# A nanobody against a Lachnospiraceae DUF3578 protein

The starting design was a 118-residue nanobody (VHH) with no reliably predicted position on its target, a DUF3578 domain-containing protein from Lachnospiraceae. All structures and effects on binding here were presumably sensible estimates from a structure prediction model, and none was measured.

Target sequence: MNTEDMLKELASLLNSFLIHPKFLEELRTLLKTDLKGKESIFFKILTTQLSNIKNFGSKIYTIDSNEILQGADGHYYSIHLQKSQFNVRLIVYINDENIPYFLCAFNERSGKNRTNYSTYTTVMKERINYFLGDDNYE

Starting nanobody: EVQLVESGGGLVQPGGSLRLSCAASGFIFRFYIMSWVRQAPGKGLEWIGRINPAGRTKYNPSLKSLVTISRDNSKNTLYLQMNSLRAEDTATYYCARVSLDGTDLEYWGQGTTVTVSS

Modelled complex:
């Protein structure tokens, strides 16, 4: 399957979700780099975890190796798309109504130990503000 | 290529209502924050408001009682409902796509003109 067909399938899978445009750019980059030649298995695990997000909402951290990210508000999750060939993480915000907002995607390349999410703290909060920002107009 | 095309402008009586439309193409509309801006003749740009992908809106406080912004993601269309129009609402109205960092209006339509006769 060529790159354009893969990108069309990605857009179709994500069509019903709230997606930050930078998240989509990050996934497109991964498909052209770290996931090249691995697209079929990646889409299978992505489909599975999207279904899990819909079914479990804020309880998604109890499924597979998914995590609730450390922080006071408890709304940020790392969704693990992990196989022997790659270890992709999706940072997702899930609100009190179990609505997911997809913020960041990356391939964790350390190979072991827990991911250091500190490099994403500012970015994930900026990106959720894209959807939920209540700042007064200046 | 990104295109925004406004429509629905025209002549309206004071106290009247009008709904403007903005047809979007060349990008995935549902993922972007969209905004309305207006420019009265001889005046600077005045921000009206914005709407995010989740449907949350933010308005210029001076216009909040006058306007409602909505979107139909299935039709790639942004709307501006205006009520209780006055002569000072005479302007060219533009839709725009907001930059990803939320600070700029990066693509604009050509505008549609609303004239409120008094």
């Amino acid at each position: 399957m060529n790159t354009e067909d893969m990108l069309k399938e990605l857009a179709s899978l994500l069509n019903s979700f709230l997606i930050h445009p930078k998240f989509l750019e990050e996934l497109r980059t991964l498909l052209k780099t770290d996931l090249k030649g691995k697209e079929s298995i990646f889409f299978k695990i992505l489909t599975t975890q999207l279904s899990n997000i819909k079914n479990f909402g804020s309880k998604i951290y109890t499924i597979d190796s998914n995590e609730i990210l450390q922080g006071a508000d408890g709304h940020y999750y790392s969704i693990h798309l992990q196989k022997s060939q790659f270890n992709v993480r999706l940072i997702v915000y899930i609100n009190d109504e179990n609505i997911p907002y997809f913020l960041c995607a990356f391939n964790e390349r350390s190979g072991k130990n827990r991911t250091n999410y500190s490099t994403y703290t500012t970015v994930m909060k900026e990106r959720i503000n894209y959807f939920l920002g209540d700042d007064n107009y200046e | 290529e990104v295109q925004l095309v406004e429509s629905g402008g025209g002549l309206v009586q004071p106290g009247g209502s009008l709904r403007l439309s903005c047809a979007a193409s060349g990008f995935i509309f549902r993922f972007y924050i969209m905004s309305w801006v207006r420019q009265a003749p001889g005046k600077g740009l005045e921000w009206i408001g914005r709407i995010n992908p989740a449907g949350r809106t933010k308005y210029n406080p001076s216009l909040k009682s006058l306007v409602t912004i909505s979107r139909d993601n299935s039709k790639n269309t942004l709307y501006l409902q205006m009520n209780s129009l006055r002569a000072e609402d005479t302007a060219t109205y533009y839709c725009a796509r907001v930059s990803l960092d939320g600070t700029d209006l990066e693509y604009w339509g050509q505008g549609t003109t609303v004239t409120v006769s008094s």

Residues were numbered sequentially along each chain, without an antibody numbering scheme. Every change was in the binder, and each design was built from and compared with the best so far, called the working design.

## The three binding loops

The first design, F31K+Y32D+K58R+L100I, was a poorer predicted binder than the start. It replaced two aromatic side chains in CDR1 with charged ones and made conservative changes in CDR2 and CDR3. Neither molecule could be placed with confidence, so contacts offered no explanation.

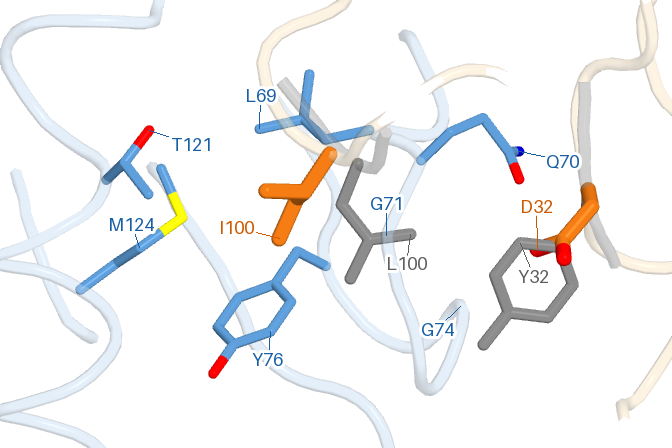
L100I and Y32D near target Leu69, Tyr76 and Met124, with the old binder laid onto the new pose, old side chains gray, new ones orange and target residues blue. Each close-up shows one of several predicted models, with close polar atoms joined by dashes; a bond that most other predictions lack is treated as absent in the text.

R30Y+F31W+Y32F+N52F also scored below the start. These changes added aromatic surface to CDR1 and CDR2, but the nanobody's position remained uncertain, and no single change could be blamed.

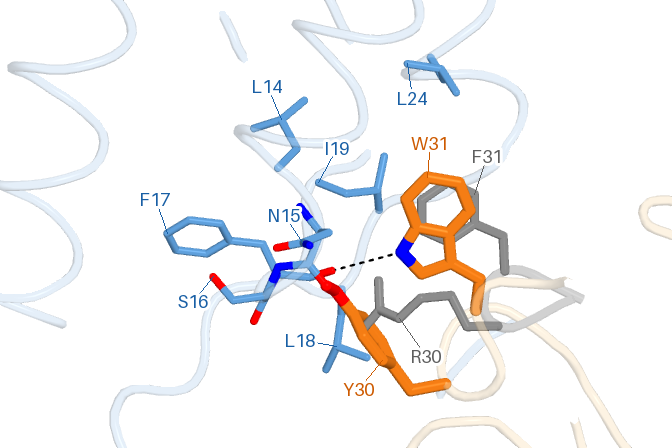
F31W and R30Y beside target Leu14 through Ile19 and Leu24.

L100P, in CDR3, was predicted to bind far better and became the working design. The nanobody now had a defined pose, in which its Pro100 rested against target Pro21 and Lys22 at the start of a helix and made a backbone hydrogen bond to target His20. Proline restricts its own backbone, so it may have held the loop in a shape suited to this site.

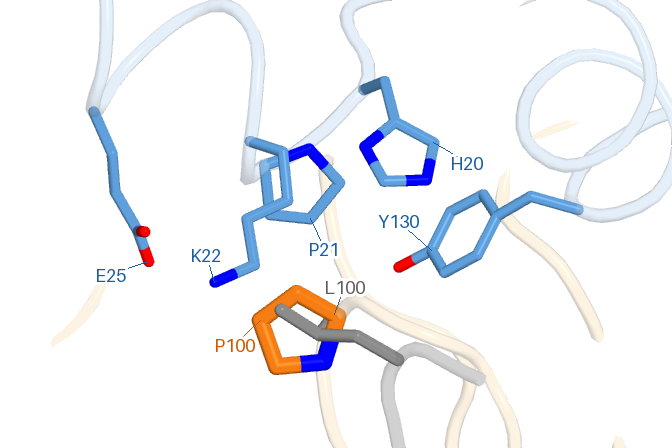
L100P with target His20, Pro21 and Lys22.

## CDR2, CDR3 and their neighboring target surfaces

R50K+S99L was predicted to destabilize the complex. In CDR2, Arg50 had only grazed target Asp135, whereas lysine lay against target Asn136 and hydrogen bonded to it. Binder Lys58 also gained contact with target Glu138, while position 99 in CDR3 merely brushed target Tyr130 as either residue. These added contacts did not account for the decline.

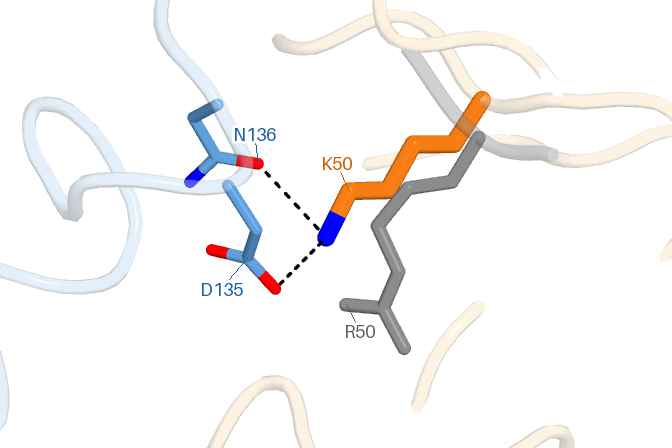
R50K next to target Asp135 and Asn136.

With R56K+P100L, the nanobody was expected to be a far weaker binder. Arg56 in CDR2 had formed a salt bridge with target Asp134, touched target Leu132 and hydrogen bonded to its backbone. Lysine kept the charge but found no lasting partner, perhaps because it lacked arginine's broad, multiply donating guanidinium group. Binder Leu100 touched target His20, Pro21, Lys22 and Tyr130 without proline's backbone hydrogen bond, and binder Lys58 lost contact with target Asp135. Either change could have contributed.

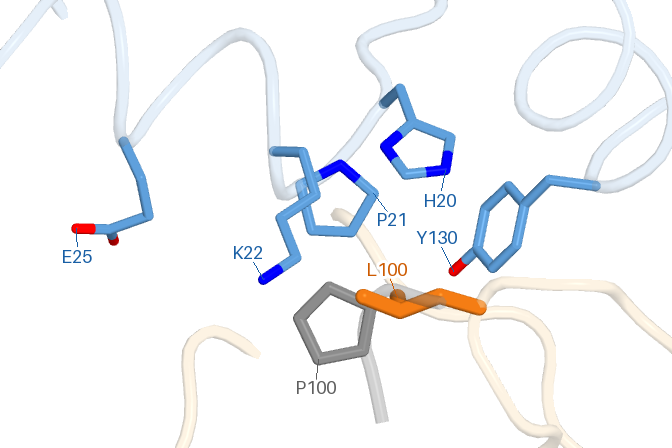
P100L among target His20, Pro21, Lys22 and Tyr130.

I33P+N52T+A54I+P100L scored far below the working design, and the pose became uncertain again. Previously, binder Ile33 had made a backbone hydrogen bond to target Tyr130, binder Asn52 had bonded to the backbone of target Phe131, and binder Ala54 had just reached target Leu18. Proline lacks an amide hydrogen and might have disrupted the bond at position 33, but its effect could not be separated from the others, including the removal of Pro100.

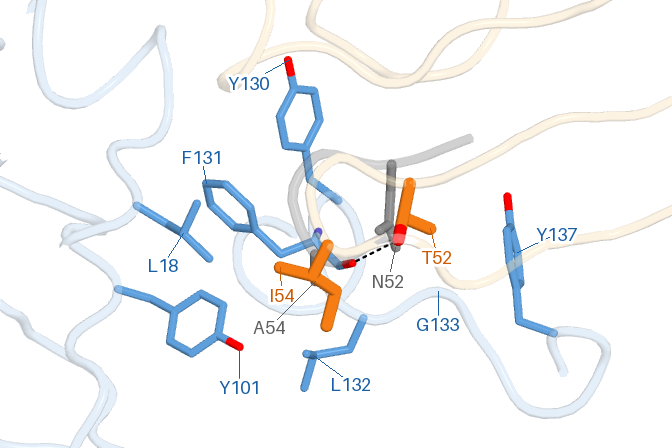
N52T and A54I near target Leu18, Tyr101, Tyr130 and Phe131.

P100M alone was predicted to bind worse. Methionine kept the contacts with target Pro21 and Lys22 and extended to Glu25, but the backbone hydrogen bond to target His20 disappeared. In CDR1, Arg30 traded a bond to the target backbone at Phe17 for one at Ala11. As with leucine, a longer, more flexible side chain seemed a poor substitute for proline's backbone geometry.

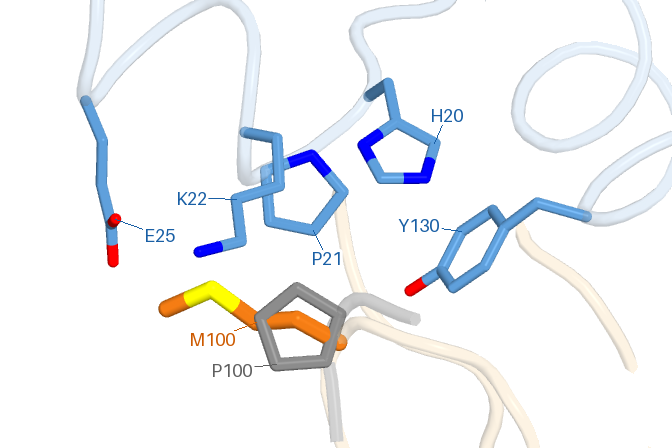
P100M facing target His20, Pro21, Lys22 and Glu25.

R50N gave a poorer predicted binder. The shorter, neutral asparagine made no consistent contact where arginine had skimmed target Asp135. Meanwhile, binder Arg30 gained a hydrogen bond to the backbone of target Leu14, and binder Lys58 met target Asn136. Losing a positive charge near the target's acidic C-terminal end may have mattered, although the contacts alone did not explain the result.

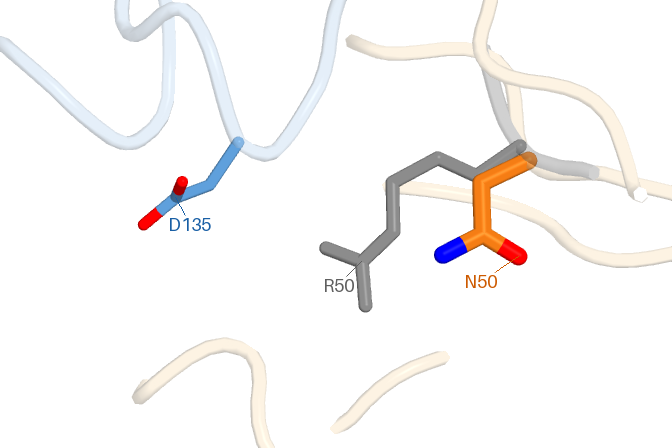
R50N opposite target Asp135.

The CDR2 pair P53V+K58N was predicted to weaken binding. Binder Pro53 had lain against target Tyr130 and Phe131, and valine retained only Phe131. Binder Lys58 had spanned target Asp134 and Asp135, and asparagine retained only Asp135. Reduced aromatic packing and the loss of a complementary charge were both plausible causes.

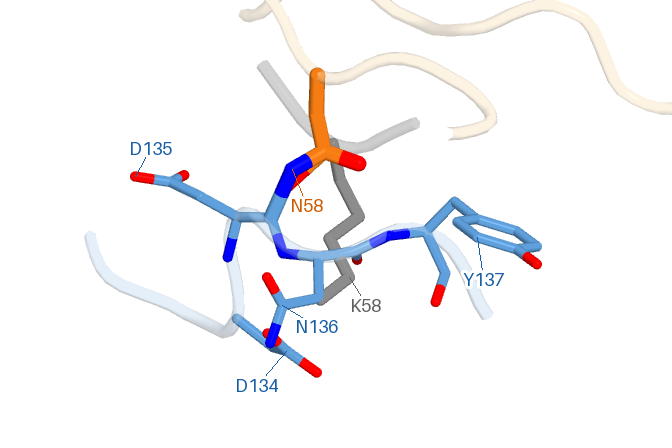
K58N alongside target Asp134 through Tyr137.

## CDR1 and the surface around target Ile19

F31L was expected to be a much stronger binder, and it joined L100P in the working design. Binder Phe31 had contacted target Ile19 and Leu24, whereas leucine sat against Ile19 and Pro21 and kept the backbone hydrogen bond to target Tyr130. Neighboring Arg30 gained a bond to the backbone of target Leu14, while binder Lys58 left target Asp135. The smaller aliphatic side chain probably fitted this nonpolar patch better than a rigid ring.

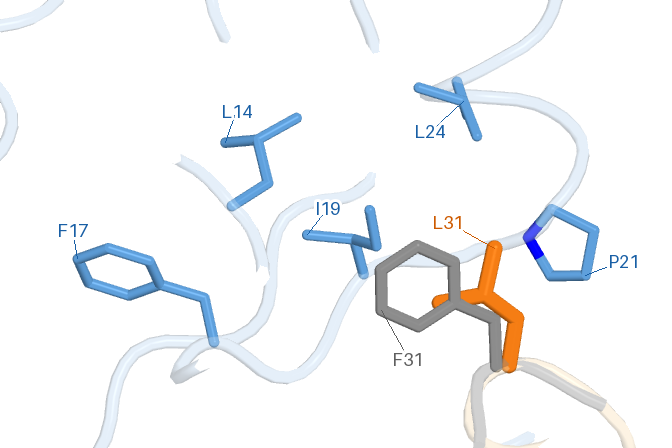
F31L with target Ile19, Pro21 and Leu24.

At the same position, L31Q was predicted to destabilize the complex severely. Glutamine still touched target Ile19 and kept the backbone bond to target Tyr130, but it no longer met Pro21. Binder Arg30 also lost its hydrogen bonds to the backbone of target Leu14 and to both the backbone and side chain of target Asn15. A polar amide on this patch apparently unsettled the neighboring residue as well.

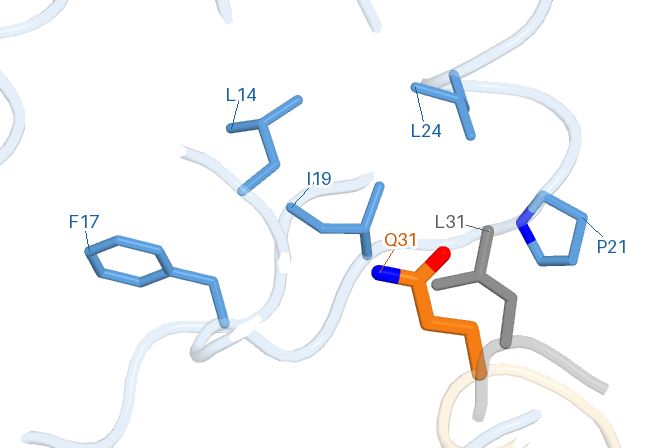
L31Q near target Leu14, Ile19 and Pro21.

L31I+I33V+R50K+T57Y scored above the working design and replaced it. In CDR1, Ile31 and Val33 preserved their predecessors' contacts. In CDR2, Thr57 had scarcely reached target Tyr137 and Glu138, whereas tyrosine lay against Glu138 and formed a backbone-to-backbone hydrogen bond with it. Binder Lys50 touched target Asn136 and Tyr137, giving up the hydrogen bond that arginine had by then made to Tyr137.

Target Tyr137 also gained contacts with binder Asn52 and Arg56 while losing binder Lys58, and Arg56 gained packing against target Leu132. A closer fit along the target's tail was a reasonable explanation, but no individual change could take the credit.

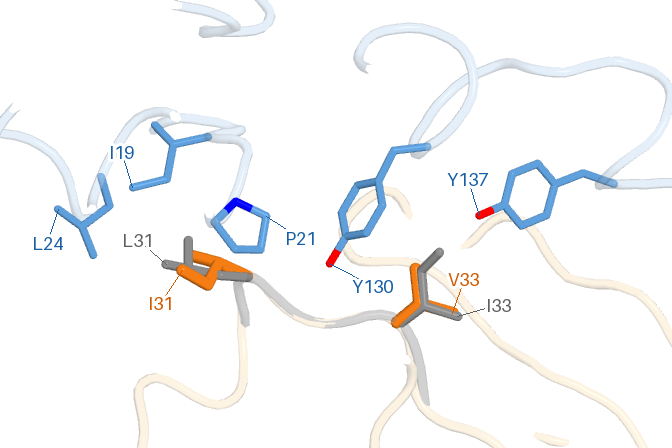
L31I and I33V beside target Ile19, Pro21 and Tyr130.

R30S+P100T produced a far poorer predicted binder. Binder Arg30 had hydrogen bonded to the target backbone at Leu14, Asn15 and Phe17, as well as to the Asn15 side chain. Arginine suits the exposed carbonyls at a helix end, and the much shorter serine made no stable contact there. Binder Thr100 still touched target Pro21 and Lys22 but lacked the bond to His20. Both losses may have counted.

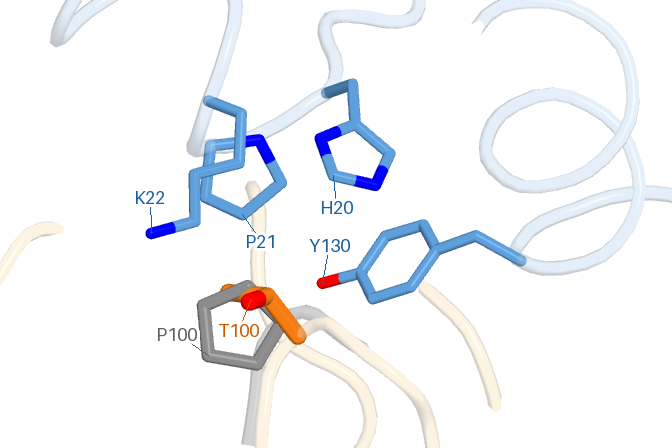
P100T against target His20, Pro21 and Lys22.

## CDR2 between the target's tail and its Tyr101

Y57F scored about level with the working design and was not carried forward. Phenylalanine kept both the packing and the backbone hydrogen bond with target Glu138, suggesting that the tyrosine hydroxyl contributed little.

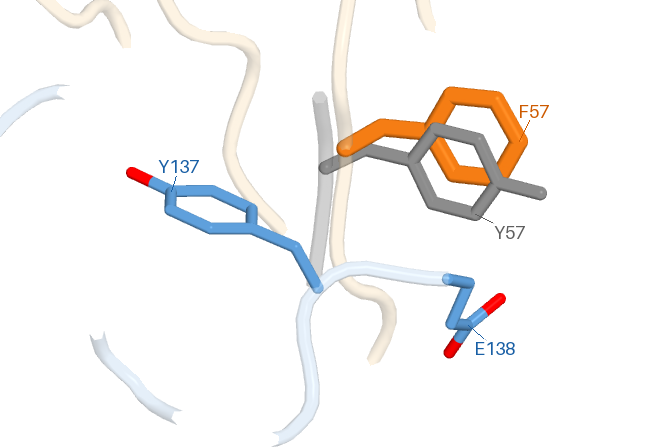
Y57F beside target Tyr137 and Glu138.

V33I+A54Q was predicted to stabilize the complex and became the working design. Restoring binder Ile33 left the packing and backbone bond with target Tyr130 as they were. Binder Ala54 had touched only target Leu18, while glutamine also reached Tyr101, on a target strand, and hydrogen bonded to it. The longer polar side chain offered the more visible explanation, although neither change was tested alone.

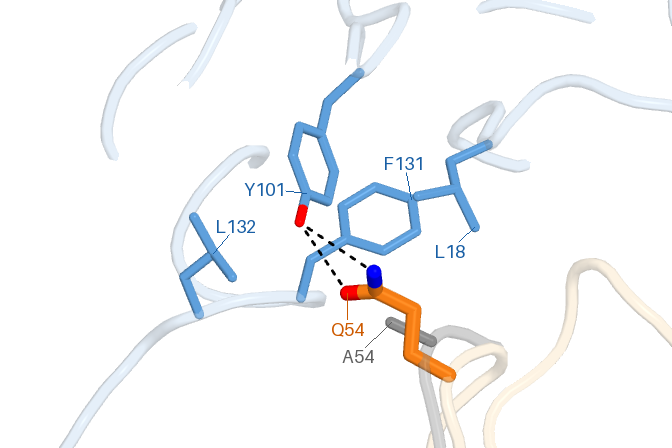
A54Q with target Leu18 and Tyr101.

Y57K left predicted binding essentially unchanged, and tyrosine was retained. Lysine lost the packing against target Glu138 but preserved the hydrogen bond between the backbones. The similar outcomes for tyrosine, phenylalanine and lysine suggested that this bond mattered more than an aromatic ring.

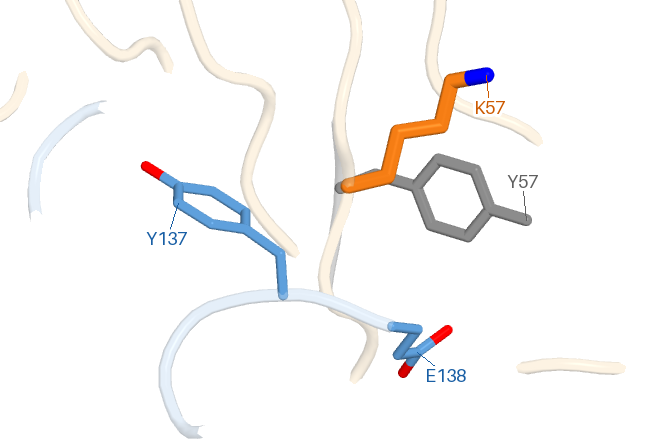
Y57K next to target Tyr137 and Glu138.

## The interface as a whole

The best design overall carried F31I+R50K+A54Q+T57Y+L100P relative to the start. It was predicted to bind far better, with a confidently modelled interface.

Final nanobody: EVQLVESGGGLVQPGGSLRLSCAASGFIFRIYIMSWVRQAPGKGLEWIGKINPQGRYKYNPSLKSLVTISRDNSKNTLYLQMNSLRAEDTATYYCARVSPDGTDLEYWGQGTTVTVSS

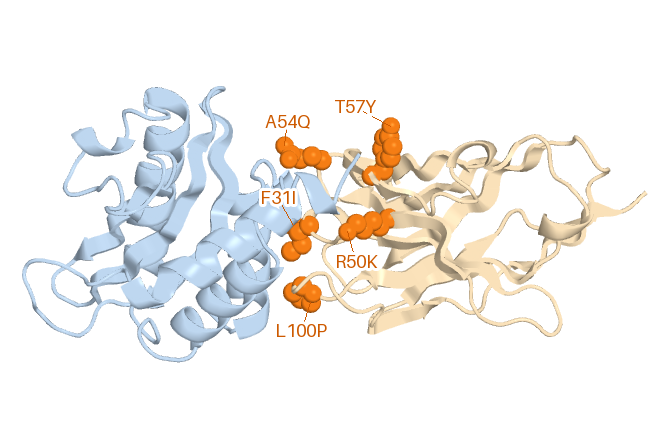
The final complex, with the target pale blue, the binder pale orange and side chains that differ from the start as orange spheres.

Along target Leu14 to Lys22, the predictions favored proline at binder position 100 and a medium-sized aliphatic residue, leucine or isoleucine, at 31. Single changes gave these positions the clearest support. The preferred designs also kept Arg30, whose long side chain donated hydrogen bonds to the target backbone.

Around target Tyr130 and Phe131, the favored binder offered isoleucine or valine at 33, a hydrogen-bonding Asn52 and a compact Pro53, with Gln54 reaching target Tyr101. It met the acidic tail with basic Lys50, Arg56 and Lys58, while framework Lys64 formed a salt bridge with target Glu138. The binder backbone at 57 and 59 also bonded to that glutamate, and position 57 tolerated quite different side chains. Most of these preferences rested on grouped changes or on contacts alone.

The predictions disfavored replacing binder Pro100, placing phenylalanine or glutamine at 31, and putting asparagine at 50. Less conclusively, they argued against giving up Arg30, Arg56, Pro53 or Lys58. Overall, they favored preserving backbone hydrogen bonds over simply adding side-chain contact.